The chemical problem at this site on the YdhG-like domain-containing protein from Actinomycetes was how to cover a largely helical surface crowded with charges of both signs. Arginines, aspartates and glutamates lay among small nonpolar side chains, and a binder that shields such groups from water generally has to offer them other partners.

Target sequence: MPGELEAMLAGLEEPTRAAVVRVYDRARALVPDAVDGLGYGMPALVHRGRPLVAVRPAARHIGLYPFSPAAIDAVRPELVGFALSKGTVRFTPERPVPDDVLDRLLTVRRDEIECA

Starting nanobody (VHH, 126 residues): EVQLVESGGGVVQPGGSLRLSCAASGFDLSKAGTYWYRQAAGIERELIASIYLDGTISYVDSVKGRFTISRDNSENTMYLQMNSLRAEDTGLYYCARLTRRKGPGPGGGPGGYIYWGQGTLVTVSS

Modelled complex:
Amino acid sequence: MPGELEAMLAGLEEPTRAAVVRVYDRARALVPDAVDGLGYGMPALVHRGRPLVAVRPAARHIGLYPFSPAAIDAVRPELVGFALSKGTVRFTPERPVPDDVLDRLLTVRRDEIECA
Amino acid sequence: EVQLVESGGGVVQPGGSLRLSCAASGFDLSKAGTYWYRQAAGIERELIASIYLDGTISYVDSVKGRFTISRDNSENTMYLQMNSLRAEDTGLYYCARLTRRKGPGPGGGPGGYIYWGQGTLVTVSS
Repeated sequence: MPGELEAMLAGLEEPTRAAVVRVYDRARALVPDAVDGLGYGMPALVHRGRPLVAVRPAARHIGLYPFSPAAIDAVRPELVGFALSKGTVRFTPERPVPDDVLDRLLTVRRDEIECA
Repeated sequence: EVQLVESGGGVVQPGGSLRLSCAASGFDLSKAGTYWYRQAAGIERELIASIYLDGTISYVDSVKGRFTISRDNSENTMYLQMNSLRAEDTGLYYCARLTRRKGPGPGGGPGGYIYWGQGTLVTVSS
């Protein structure tokens, strides 16, 4: 279904577009019920009414926003060499977050959303 | 009210085995994502093994094949079986539970809040 996320992706050039799509593809595989929406005004995947992940390209990097300091903290030792902040992991198309690390980060955020 | 109590740590020689326990109270292990973390001296805690909310299990590469996470829902207890221990496995081992903090409403939520146990010390030395 087209939405805000699809519109944002349509405006991107390669290789940035592919790097962004990769994150969303893995998130959809992990959380099949996630839908396109907004997280704090950013295009995002939303799960059970809460933002799961947003990916925001910038001039010199791509920001990965899992909306979860706990999810970032869970994988922090595996992210040596990536610029981190409390809510953001910065990556580039040339140095993506490895698949298994990305999956672990996203799964922690999914559980955060789903837990009581 | 939520409590996690780790036990089973000790001193063991390289190549040895230990089984850690994490007794949970105040919540149901089968309805929460639960994790084992470890912390060596001077290093940040690292996630090593997970049972996610859907029951799937994940390990970081450094322990894959040597450690096994499991749980006994009737005892509300999670375990970490550690085999083929190495000197680099020395550290404090914590079980942890993720809980969602109340958020501002639809479309947003706060980051997670983790309950930690006190930790149980594992020393792998000759």

Residue numbers run sequentially along each chain and follow no antibody numbering scheme. Each variant was made from the best design so far, the incumbent, and compared with it. All structures and outcomes here were computed, and none was checked at the bench.

## Variant 1: Leu53Arg

Note that Leu53Arg was expected to weaken the complex greatly, so the starting design remained the incumbent. Leu53, in the binder's CDR2, had rested against target Asp111 and Glu114 while its backbone hydrogen-bonded to Asp111. Arginine might seem a natural partner for two acids, but this variant had no reliable modelled pose. Acidic side chains also have nonpolar stems, and leucine may have fitted those in a way the longer, charged arginine could not.

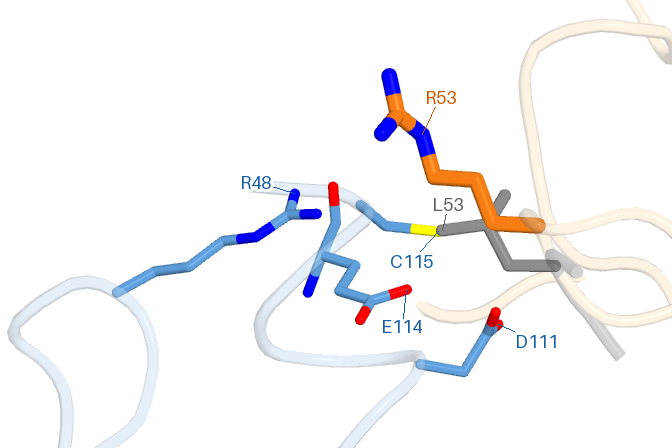
Leu53Arg is shown with the old side chain in gray, the new one in orange, and target Arg48, Asp111, Glu114 and Cys115 in blue. Each close-up shows one of several predicted models, with close polar atoms joined by dashes; some don't hold up in repeat predictions, and the text doesn't count them.

## Variant 2: Gly111Lys

Here's what Gly111Lys did to this binder: it lowered predicted affinity, and it was dropped. Gly111, in the binder's CDR3, had only grazed target Phe67, Ser68, Pro69 and Glu112. With lysine there, the binder could not be placed with confidence. One possible reading is that partly burying a positive charge cost more than the nearby glutamate could repay.

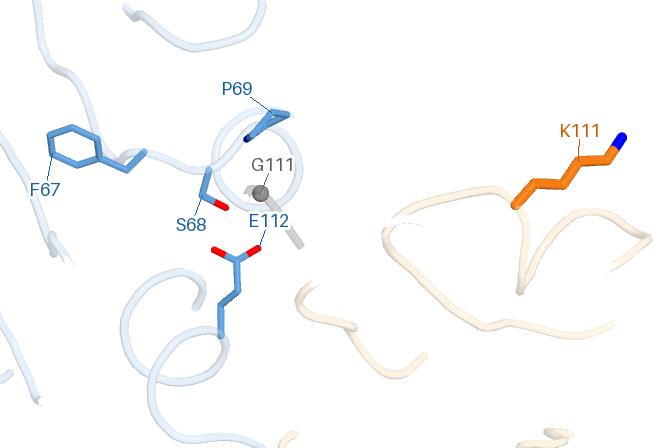
Gly111Lys is laid onto the earlier design's pose, beside target Phe67, Ser68, Pro69 and Glu112.

## Variant 3: Leu98Phe

The predicted outcome of Leu98Phe for engagement of the target was a large loss, and leucine stayed. This CDR3 residue had packed against target Val108, Asp111 and Glu112, which share one face of a helix. The phenylalanine variant gave no dependable pose. Since both side chains are hydrophobic, the likely trouble was the size and flat shape of the ring.

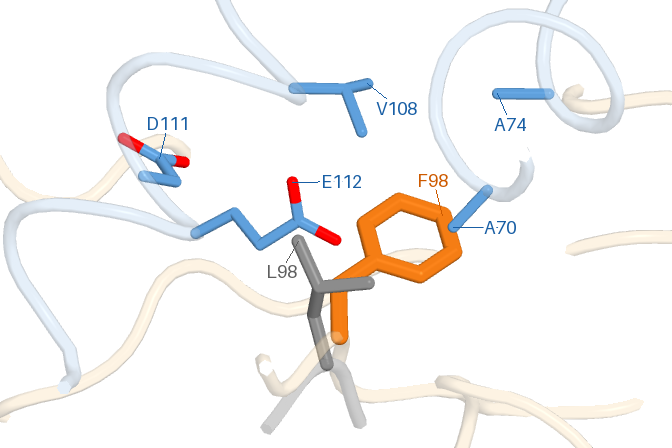
Leu98Phe is shown with target Ala70, Ala74, Val108, Asp111 and Glu112.

## Variant 4: Tyr35Phe

As for Tyr35Phe, the binder ended up with worse predicted binding, and the incumbent stood. Tyr35, in the binder's CDR1, had made only light contact with target Val108 and Asp111, yet the edit left the pose uncertain. Phenylalanine lacks just the hydroxyl, which suggests that this group mattered, although the contacts showed no hydrogen bond to explain why.

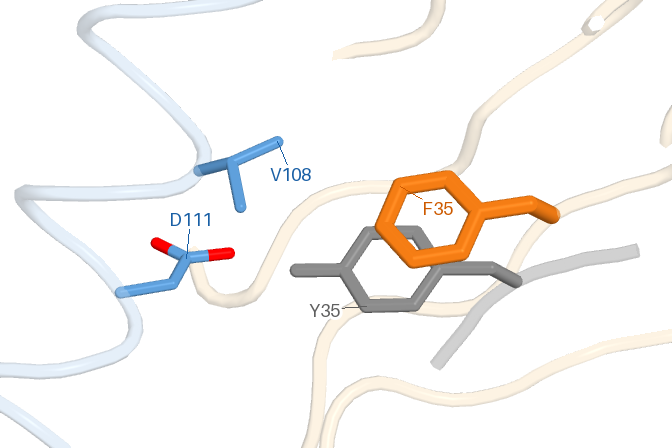
Tyr35Phe is shown beside target Val108 and Asp111.

## Variant 5: Tyr52Ser

Tyr52Ser was expected to leave the complex much weaker and was not kept. The binder's Tyr52, in CDR2, had lain against target Thr107 and Asp111. No trustworthy pose emerged with serine, which retains a hydroxyl but has far less reach and surface. The ring had probably supplied packing against the helix that so small a residue could not replace.

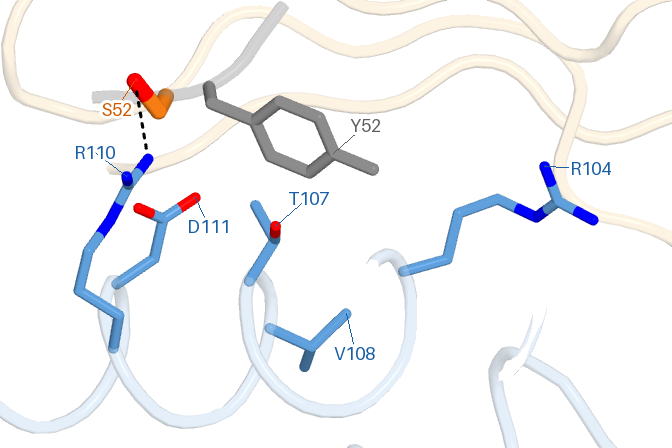
Tyr52Ser is shown with target Arg104, Thr107, Val108, Arg110 and Asp111.

## Variant 6: Ser58Asp

What Ser58Asp did was lower predicted affinity sharply, so serine remained. The binder's Ser58, in CDR2, had hydrogen-bonded to target Arg104. Aspartate could in principle have made that a salt bridge, but the variant had no well-defined placement. A carboxylate is costly to strip of water and cannot donate a hydrogen bond as serine does, and either difference may have counted.

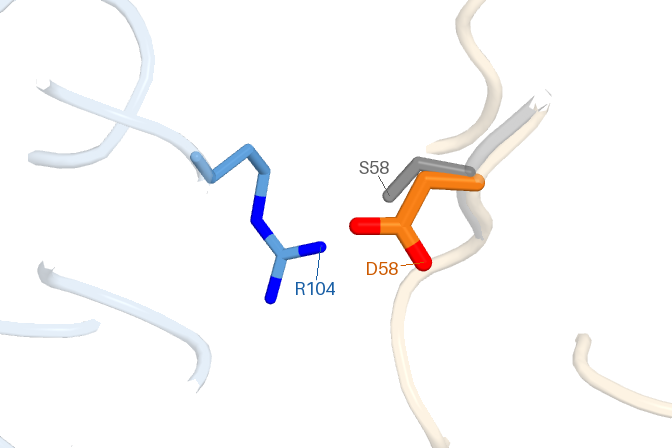
Ser58Asp is laid onto the earlier design's pose, next to target Arg104.

## Variant 7: Tyr35Lys

The computed outcome of Tyr35Lys was a large loss of engagement, and the edit was discarded. It replaced the CDR1 ring that had brushed target Val108 and Asp111 with a flexible, charged chain, and no reliable pose resulted. The drop was greater than with phenylalanine, suggesting that the ring had value beyond its hydroxyl, or that charge was unwelcome beside the valine.

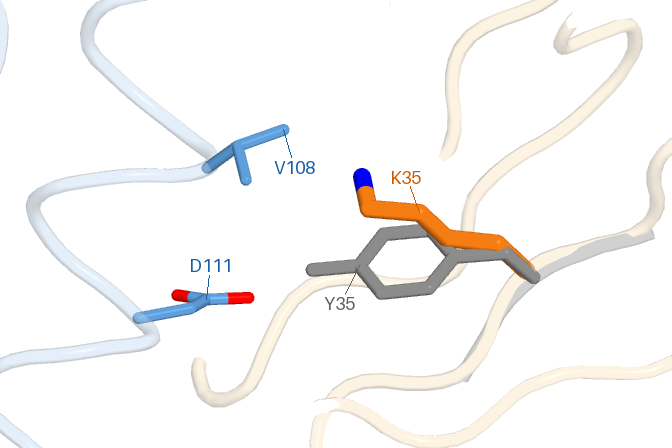
Tyr35Lys is overlaid on the earlier design's pose, with target Val108 and Asp111.

## Variant 8: Leu53Val

With Leu53Val, the binder was predicted to bind worse, and the starting design stayed in place. The pose was too uncertain to tell whether this CDR2 position kept its backbone hydrogen bond to target Asp111 or its packing against Asp111 and Glu114. Valine is nonpolar and did less harm than arginine, but it is shorter than leucine and branches nearer the backbone, so it may have fallen short of the same surface.

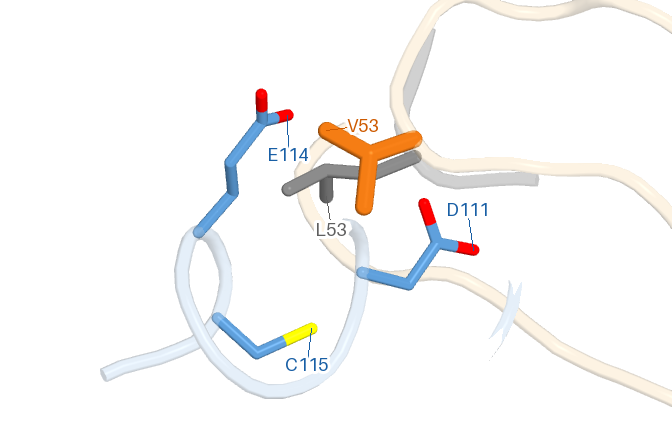
Leu53Val is shown with target Asp111, Glu114 and Cys115.

## Variant 9: Gly109Asn

Note that Gly109Asn was expected to strengthen the complex, and this variant became the incumbent. The binder's Gly109, in CDR3, had hydrogen-bonded through its backbone to target Tyr40. Asparagine gave up that bond and only skimmed target Tyr40 and Phe67, so the contacts did not explain the gain. Replacing a glycine may have made this glycine-rich loop less floppy.

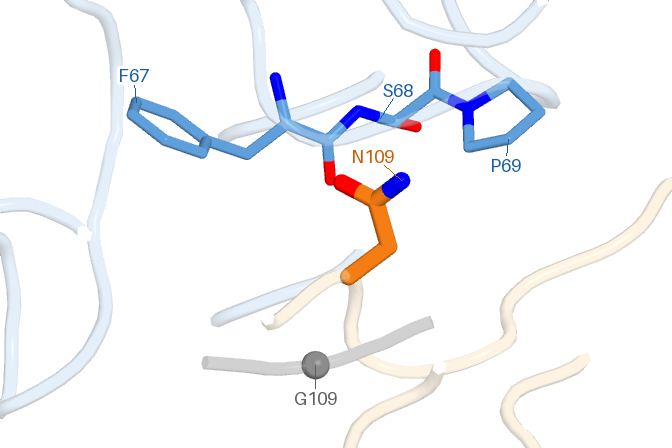
Gly109Asn is shown with the old binder laid onto the new pose, near target Phe67, Ser68 and Pro69.

## Variant 10: Thr99Gln

Here's what Thr99Gln did: it raised predicted affinity, and it was carried forward with Gly109Asn. Neither threonine nor glutamine at this CDR3 position made steady contact with the target. Further along the loop, however, the binder's Asn109 gained hydrogen bonds to target Arg109 and to the backbone of target Phe67. The benefit therefore seemed indirect, perhaps because removing a beta-branched residue let the loop present its asparagine better.

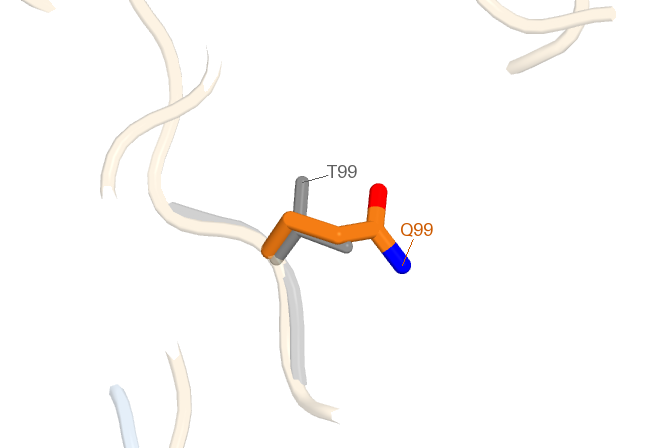
Thr99Gln is shown with no target residue close enough to be drawn.

## Variant 11: Tyr52Arg

The outcome of Tyr52Arg for modelled engagement was a heavy loss, leaving the incumbent unchanged. The CDR2 tyrosine had been resting on target Thr107, and with arginine the binder found no convincing position. Target Asp111 offered an opposite charge, but target Arg104 and Arg110 were also nearby and may have repelled it. Taken with the serine result, this pointed to a need for the ring, which length alone did not meet.

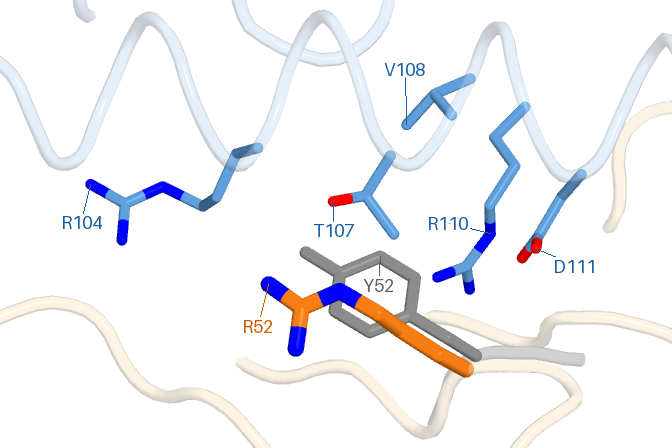
Tyr52Arg is laid onto the earlier design's pose, among target Arg104, Thr107, Val108, Arg110 and Asp111.

## Variant 12: Gly111Leu

As for Gly111Leu, the binder ended up with better predicted binding, and the edit joined Gly109Asn and Thr99Gln in the incumbent. The CDR3 glycine had by then been brushing only target Glu112. Leucine made light contact with target Phe67, Ser68, Pro69, Arg109 and Glu112, while the binder's Arg100 gained a hydrogen bond to the backbone of target Glu112.

A nonpolar side chain plausibly suited the phenylalanine and proline without putting a positive charge near the target's arginine. That would also fit the lysine result, although lysine had been tried before the other two loop edits were present.

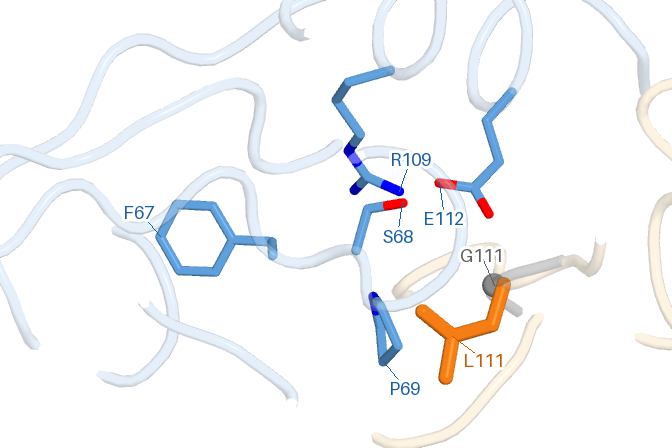
Gly111Leu is shown with target Phe67, Ser68, Pro69, Arg109 and Glu112.

## Variant 13: Tyr35Trp

Tyr35Trp was expected to weaken the complex severely and was set aside. In the incumbent, this CDR1 tyrosine sat against target Val108, and tryptophan did the same, so the contacts left the loss unexplained. With phenylalanine and lysine also disfavored, the position appeared to need both tyrosine's dimensions and its hydroxyl.

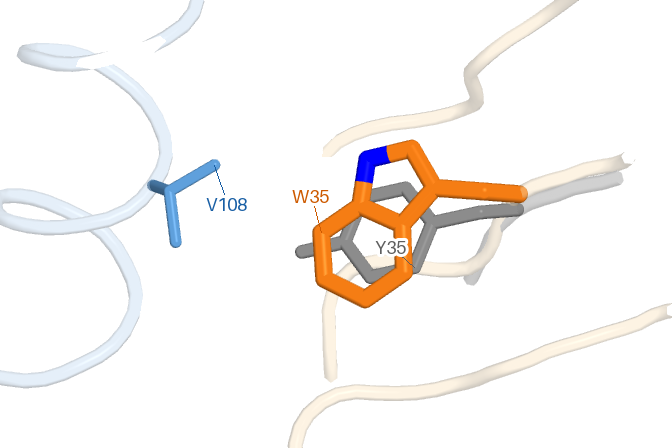
Tyr35Trp is shown beside target Val108.

## Variant 14: Leu53Phe

What Leu53Phe did to this binder was cut predicted affinity steeply, and leucine was retained. Phenylalanine preserved this CDR2 position's backbone hydrogen bond to target Asp111 and its packing against Asp111, Glu114 and Cys115. Elsewhere, the binder's Tyr52 gained contact with target Asp111, while its Arg100 lost a hydrogen bond to the backbone of target Cys115. The bulkier ring may have nudged the interface out of register, though such modest changes did not clearly account for so large a drop.

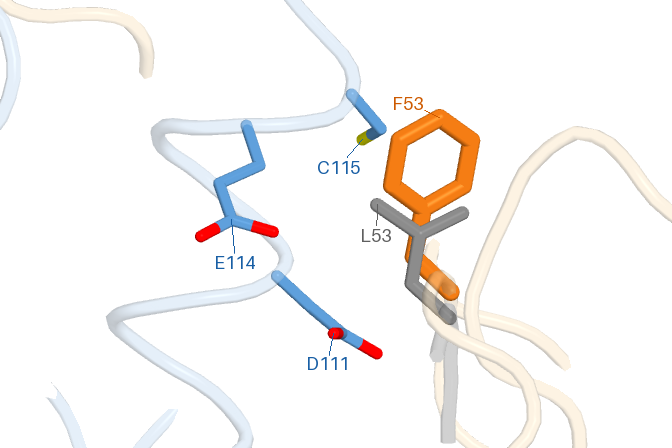
Leu53Phe is shown with target Asp111, Glu114 and Cys115.

## Variant 15: Ser58Asp

The predicted outcome of Ser58Asp, now made on the incumbent with its edited CDR3, was a large loss, and it was not kept. Here the CDR2 serine had only glancing contact with target Arg104, yet aspartate again left the pose unresolved. Losing a hydrogen bond thus could not explain both results. The added charge seemed the likelier cause, whether through burial or through its effect on the binder itself.

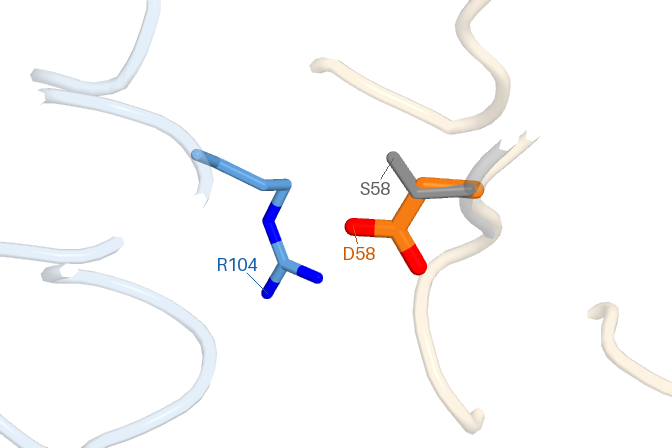
Ser58Asp is overlaid on the earlier design's pose, beside target Arg104.

## The best design and what the target wanted

The best design overall was variant 12, carrying Thr99Gln, Gly109Asn and Gly111Leu. It ranked far above the start in predicted binding, and its interface was modelled with confidence.

Final sequence: EVQLVESGGGVVQPGGSLRLSCAASGFDLSKAGTYWYRQAAGIERELIASIYLDGTISYVDSVKGRFTISRDNSENTMYLQMNSLRAEDTGLYYCARLQRRKGPGPGGNPLGYIYWGQGTLVTVSS

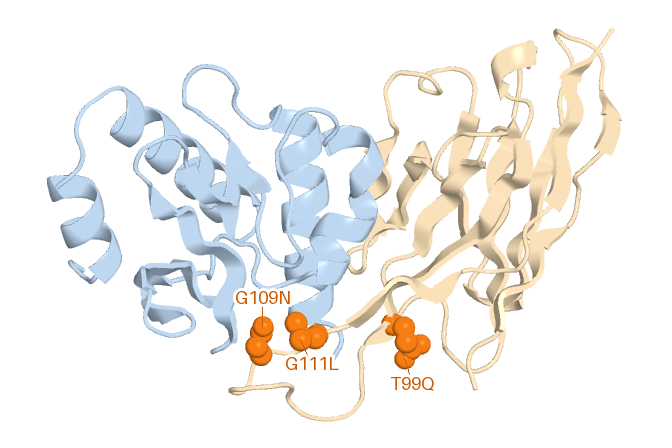
The whole final complex is shown with the target in pale blue, the binder in pale orange, and the side chains that differ from the start as orange spheres.

The predictions favored closely fitted, uncharged side chains against the target's C-terminal helix. The binder's Tyr35 and Tyr52 covered target Val108 and Thr107, respectively, while its Leu53 and Leu98 both met target Asp111 and neighboring residues. A small, neutral serine was preferred to aspartate at binder position 58. Binder Asp54 formed a salt bridge with target Arg110, and binder Tyr37, Ile114 and Glu46 lay against target Ala74 or Pro77, but no variant tested those contributions.

In CDR3, the predictions favored glutamine at 99, apparently in a supporting role, a nonpolar leucine at 111, and asparagine at 109. In the final model, that asparagine hydrogen-bonded to target Tyr40, Arg109 and the backbone of Phe67, and packed against target Tyr40 and Pro51.

They argued against positive charge at binder positions 35, 52, 53 and 111 and negative charge at 58, even with an opposite charge close by on the target. They also disfavored larger side chains at 35, 53 and 98, and smaller ones at 35, 52 and 53. On this highly charged surface, the computed preference was for precise shape and neutral hydrogen-bonding groups over added charge.